Student: What surface does this nanobody cover on its target, a bacterial phosphoesterase?

Target sequence: MRLGVISDTHDRVPAIEKAVEIFNASNVDAVLHCGDFVSPFALLPFKNLEAPLYAVFGNNDGETDGIARLFSSNGWILNQRPWSFSLDGKTIAMLHEPDGIDEMAESGNYDLIVFGHTHQKSFETRNKTMLVNPGEGCGWVKGTATLAIVDISPESCVFQTIE

Starting nanobody: DVQLVESGGGLVHPGGSLRLSCAASGRTLDIVSMGWFRQAPGKDREFVAAIRWKRGITYYADSVQGRFTISRDNDKNSVYLQMNSLKPEDTAVYYCAAKRKEYSGSSYYLEYYWGRGTQVTVSS

The two are predicted to dock like this:
């Protein structure tokens, strides 16, 4: 199973448009957005995403009702963090803030944990669980916009620069 | 264009089951996914379930996870929604949808096609 992972896009529409192109070209099975979209209008480029979109709110998402309505009407799935679910037989947890991920990873209950908030890309494996922060989709805080392409079996995580 | 025809709606008691069907016809090549949305009176349309055409991966709204199962028949360009453990909150018009690539030269965009809907009523 191959997943696209992005986070912290912060209204940067051109970066989201490019990310959608990358995810479609990578033939991902789903895209996970770990929060901080900020405005509903910034989500419109995801209408061209071939794969289903799963997301959690981040700490800067103030237009929560508008975001939730847009998700529901476009067939995108949104929840409060933390959120865990099964996709194609794999157990995924989505967070925004990294609080509690050590305990979740050591539990052995998850195949993949994705998070954001820090704007710092990272990948590691603990007790069979992949932990991935895709970095920031906006590129404004750390200077480089990134996303991740994640394979669960066999395990791989490849970061790609957006732009 | 793509035409979508739903069937299988009806009235059922709480805890009951229904199976919805949707057949696609017309320009069915380049369909990326098919699925179901629903709309209750006075509410926005909401996602229910979908299946990716390429790998057959299914995905569900949280409110139906574990109760509803989507499946497909590629030879008939059809999807089915098995709805178990139905609740009054599941009462809605259910719409079949198909997401399709629409080409313009060497590029494309995605467009949704919609059926007319079928009524599901869960009431005692």

Tutor: It covers loops carrying the target's acidic D29, E50 and D88, plus nearby helix and strand residues such as N48, S72 and I77. Numbering runs sequentially along each chain, not by an antibody scheme. All structures and binding effects here are computed, not measured.

Student: The starting nanobody is our template, the best design so far. What does L110→K in CDR3 do?

Tutor: The predicted effect is strongly negative. The leucine rests against target N48 and E50. Lysine still touches both and adds a salt bridge to E50, but binder Y108 stops leaning on that glutamate. Pairing charges apparently cannot replace a branched, hydrophobic side chain here.

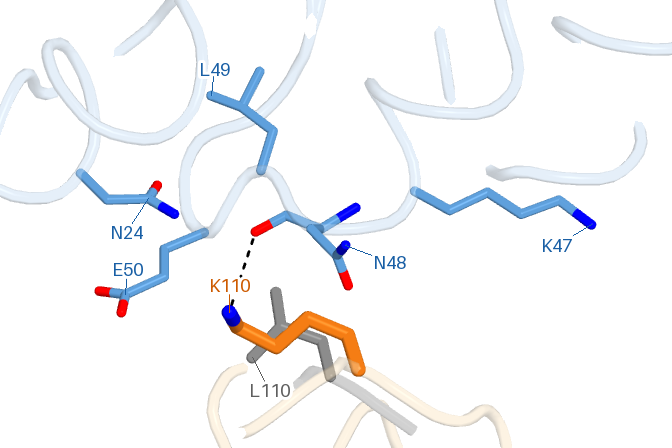
L110→K near target N48 and E50, with the old side chain gray, the new one orange and target residues blue. In every panel, a dashed line is a polar contact in that particular model; some don't hold up in repeat predictions, and the text doesn't count them.

Student: What about V32→L/Y109→M, in CDR1 and CDR3?

Tutor: The pair is predicted to be harmless, with no real gain. Leucine meets target E50 as valine does, and methionine gives up only a glancing touch on target N48. Binder Y59 gains contacts while binder L110 loses its backbone hydrogen bond to target N48. The template stays.

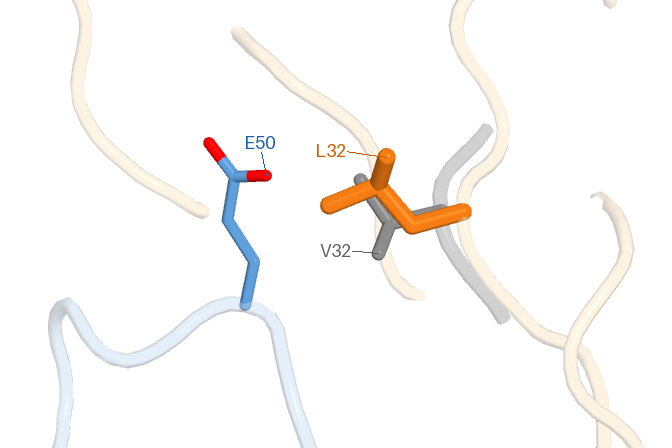
V32→L beside target E50.

Student: And K99→Y in CDR3?

Tutor: That is expected to reduce affinity sharply. The lysine hydrogen-bonds to the backbone of target L49, and tyrosine reaches the backbone of both K47 and L49, so the contacts don't explain the drop. Perhaps a flexible, positive side chain suits these carbonyls better than a rigid ring.

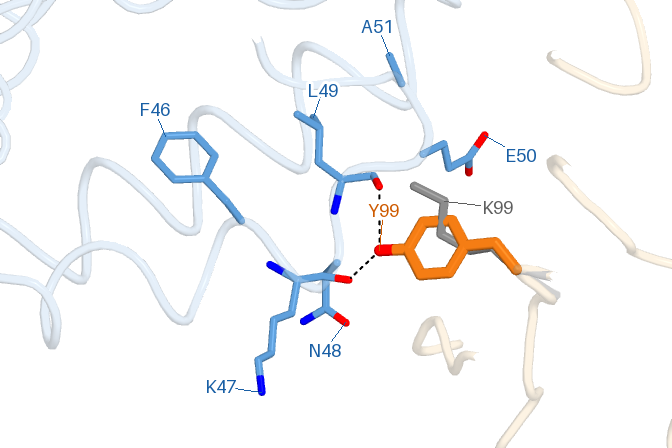
K99→Y by target K47, L49 and their neighbors.

Student: How does L110→I compare with the template?

Tutor: The modelled interaction is about as strong as before. Isoleucine keeps the backbone hydrogen bond to target N48 and lies against N48 and E50, as might be expected of a similarly sized hydrophobic residue. With nothing gained overall, leucine stays.

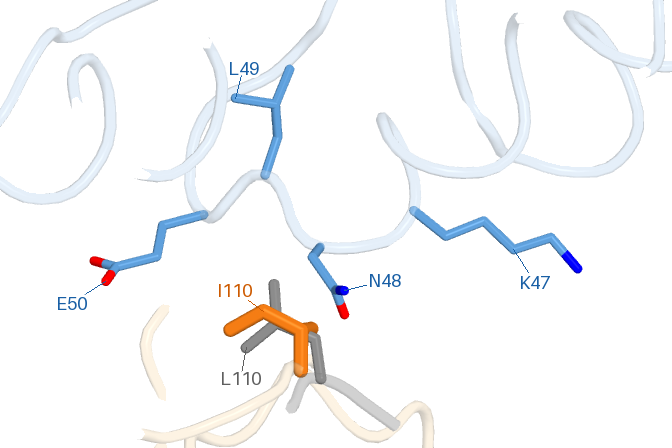
L110→I alongside target K47, N48, L49 and E50.

Student: What happens with V32→S/R55→T, in CDR1 and CDR2?

Tutor: The combination is computed to be unfavorable. Serine loses valine's contact with target E50. Threonine only grazes target D29, whereas arginine forms salt bridges with D29 and D88. Losing that charge pairing is a plausible cause, but the swaps can't be judged separately.

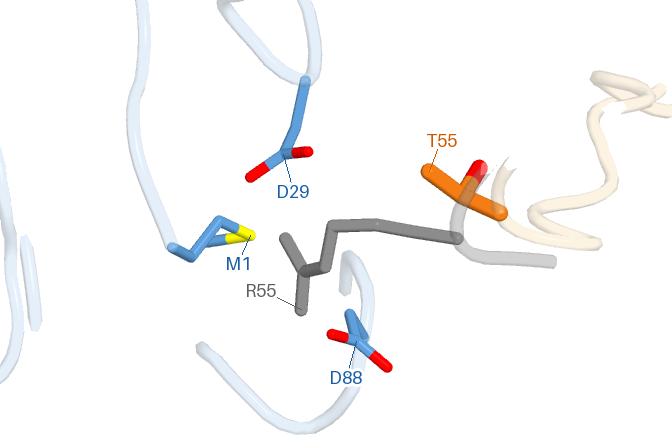
R55→T near target D29 and D88.

Student: And V32→I by itself?

Tutor: The predicted effect is neutral, so the template is unchanged. Isoleucine sits against target E50 just as valine does. This position seems to accept a slightly larger hydrophobic side chain without rewarding it.

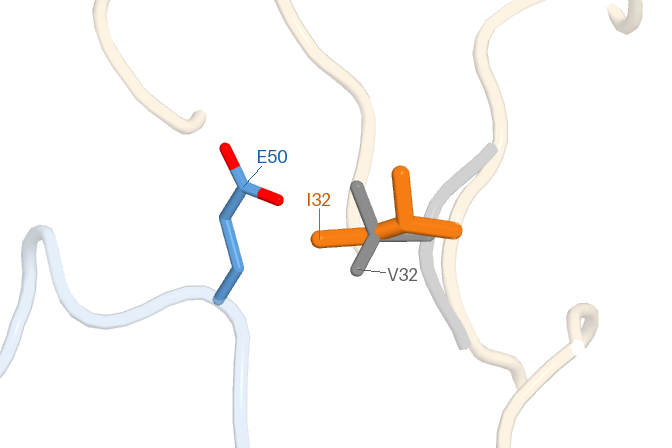
V32→I next to target E50.

Student: What does K54→R in CDR2 give?

Tutor: It is expected to enhance affinity, and this design becomes the template. The contacts don't show why: lysine's hydrogen bond to target N27 disappears, arginine finds no lasting partner in this structure, and binder V32 loses touch with target E50.

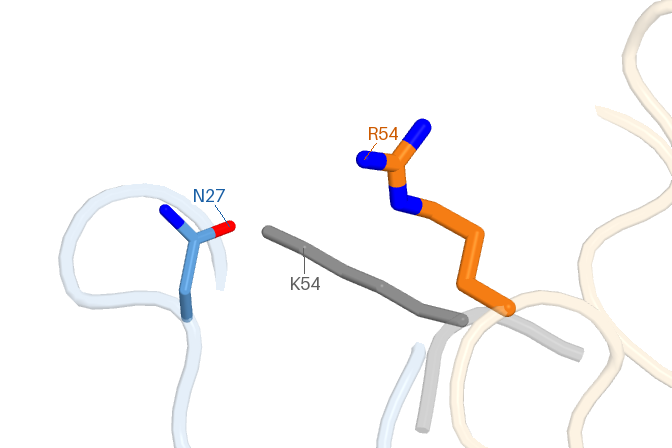
K54→R near target N27.

Student: With R54 in place, what about L110→S?

Tutor: The modelled interaction gets much weaker. Serine keeps a backbone hydrogen bond with target N48, but loses leucine's close fit against N48, L49 and E50. That suggests the backbone bond is not enough without a nonpolar side chain covering this loop.

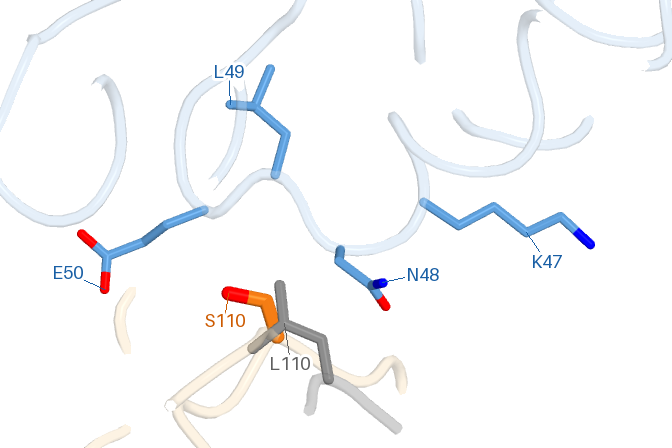
L110→S facing target N48, L49 and E50.

Student: And L110→I on this template?

Tutor: It is again predicted to be harmless, though no improvement, so leucine remains. Isoleucine holds the bond to target N48 and nestles against it, while letting go of L49 and E50. Taken with serine and lysine, this suggests that hydrophobic bulk matters more than any particular contact.

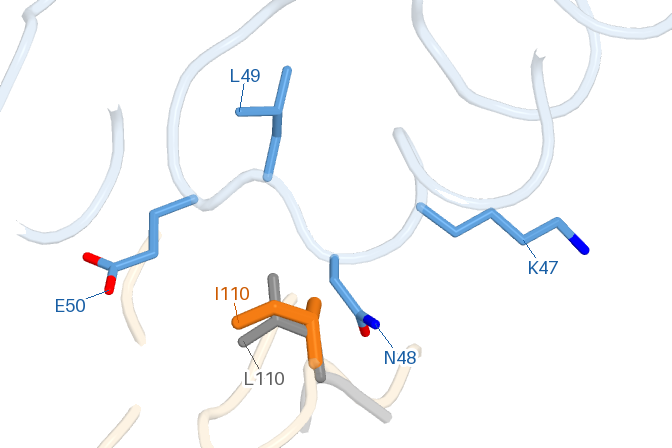
L110→I beside the target stretch from K47 to E50.

Student: How does K101→Y in CDR3 fare?

Tutor: It is computed to be highly unfavorable. Lysine's salt bridge to target E50 gives way to a hydrogen bond and contact from the ring. Binder R52 picks up a salt bridge to E50, but binder Y108 loses its hold there. The new ring may be crowding out that neighboring tyrosine.

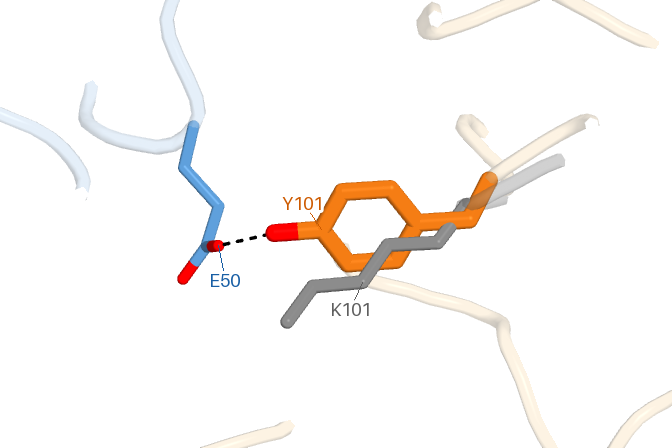
K101→Y at target E50.

Student: And K101→Q?

Tutor: Predicted binding hardly changes, and the template keeps lysine. Glutamine replaces the salt bridge with a hydrogen bond to target E50 and leaves binder Y108 in place. So the charge looks dispensable, and tyrosine's problem is more likely its shape.

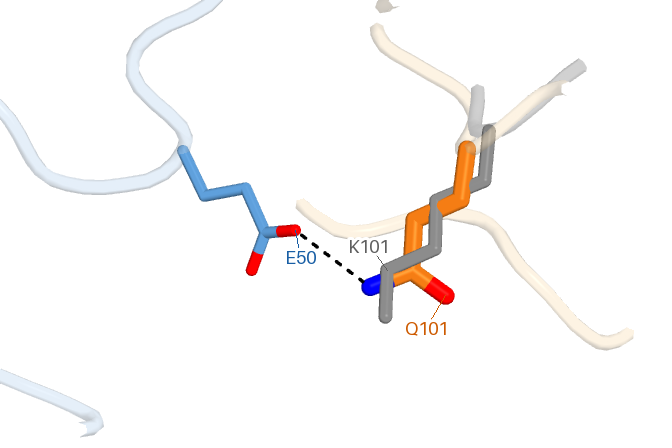
K101→Q at target E50.

Student: What comes of Y59→D in CDR2?

Tutor: The predicted effect is severely negative, and the variant can't be placed reliably on the target, so its contacts are unknown. In the template, the tyrosine lies across target P52 and I77. A short, charged aspartate is probably a poor cover for that nonpolar patch.

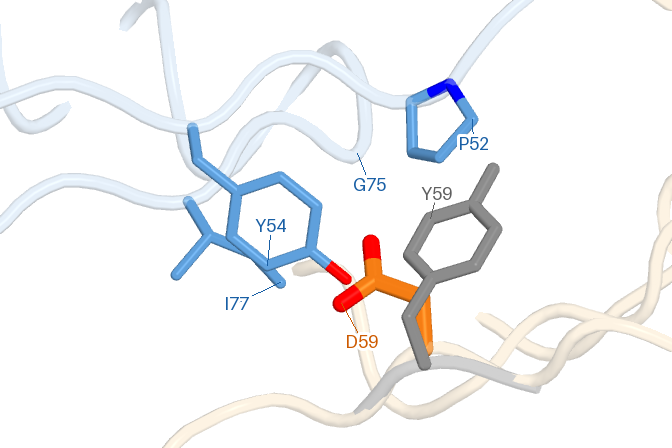
Y59→D laid onto the template's pose, near target P52, Y54, G75 and I77.

Student: What about R52→L, also in CDR2?

Tutor: The modelled interaction gets stronger, making this the new template. Arginine hydrogen-bonds to the backbone of target V28 and D29 and touches A51, while leucine simply rests against D29. Binder R54 now bonds to the V28 backbone, and binder V32 regains target E50. Possibly a compact hydrophobic residue fits better here and frees that backbone for the neighboring arginine.

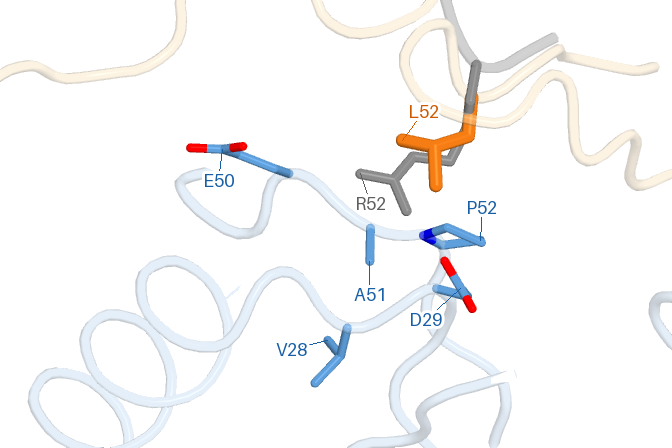
R52→L among target V28, D29, A51 and P52.

Student: And S33→Q/T58→A, in CDR1 and CDR2?

Tutor: Together they are predicted to be helpful, and both enter the template. Serine makes no consistent contact, whereas the longer glutamine hydrogen-bonds to the backbone of target E50. Alanine sheds threonine's faint contact with target Y54 and L87, and binder I57 settles against target D88. The new bond is an appealing explanation, but neither swap appears alone.

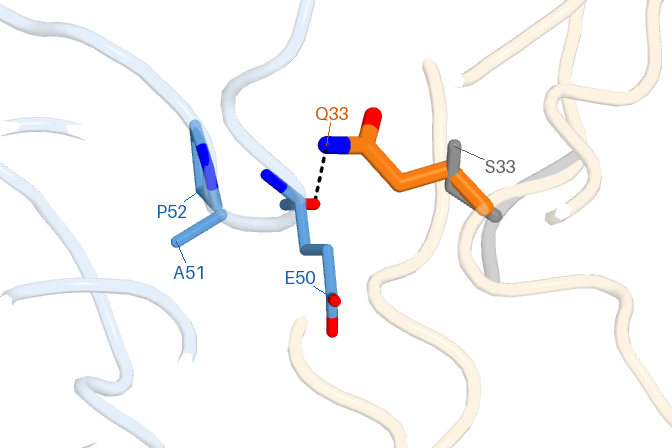
S33→Q by target E50, A51 and P52.

Student: What does I57→E/K101→S do, in CDR2 and CDR3?

Tutor: The pair is expected to reduce affinity greatly. Isoleucine lies against target D29 and D88, and glutamate puts a negative charge beside both. Serine loses the salt bridge to target E50 without supplying glutamine's hydrogen bond. Binder L52 and R54 also lose contacts around target D29 and N27. Repulsion and the missing E50 partner could each contribute.

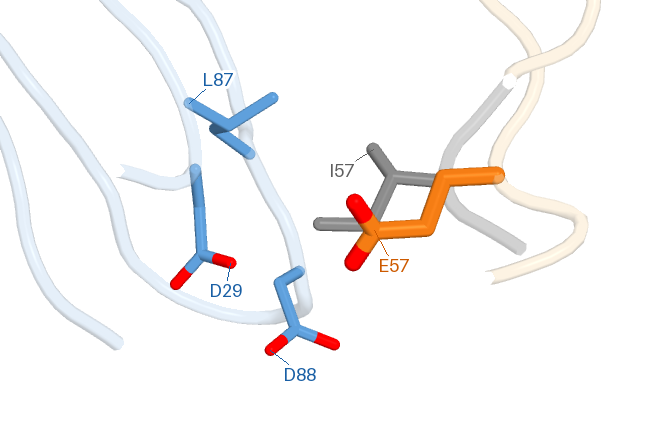
I57→E near target D29, L87 and D88.

Student: And R55→Y/I57→K, both in CDR2?

Tutor: The predicted effect is markedly negative. Lysine forms a salt bridge with target D88, but isoleucine's snug contact is gone, and tyrosine replaces none of arginine's salt bridges to D29 and D88. Binder V32, Q33 and L52 lose contacts too. The blame can't be divided, but moving the positive charge this way doesn't appear to preserve the fit.

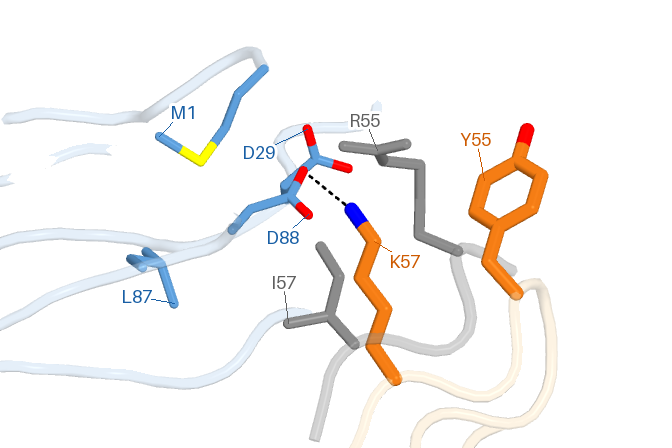
R55→Y/I57→K near target M1, D29, L87 and D88.

Student: Which design is best overall?

Tutor: The template carrying S33→Q/R52→L/K54→R/T58→A. It is predicted to bind far more strongly than the start, with a confidently modelled interface.

Final nanobody: DVQLVESGGGLVHPGGSLRLSCAASGRTLDIVQMGWFRQAPGKDREFVAAILWRRGIAYYADSVQGRFTISRDNDKNSVYLQMNSLKPEDTAVYYCAAKRKEYSGSSYYLEYYWGRGTQVTVSS

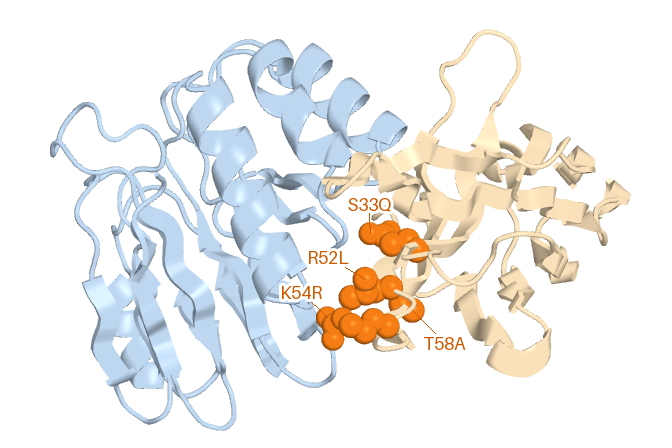
The final complex, with the target pale blue, the binder pale orange and side chains that differ from the start as orange spheres.

Student: So what does this target want from a binder?

Tutor: Around target D29 and D88, the predictions favor arginines at binder 54 and 55, with hydrophobic L52 and I57 beside them. In the final structure, R54 forms a salt bridge with D29 and bonds to the backbone of target N27 and V28.

Along the target stretch from N48 to E50, they favor leucine or isoleucine at binder 110, lysine at 99, and lysine or glutamine at 101, leaving room for Y108. Binder 32 accepts valine or isoleucine, and Q33, gained together with A58, reaches the target backbone. Binder Y59 covers target P52 and I77, while framework F37 and F47, never varied, lie around target G75.

They disfavor tyrosine at binder 99 or 101, serine or lysine at 110, and aspartate at 59. Replacing R55 or putting a charge at 57 also looks risky, though that evidence comes only from paired swaps.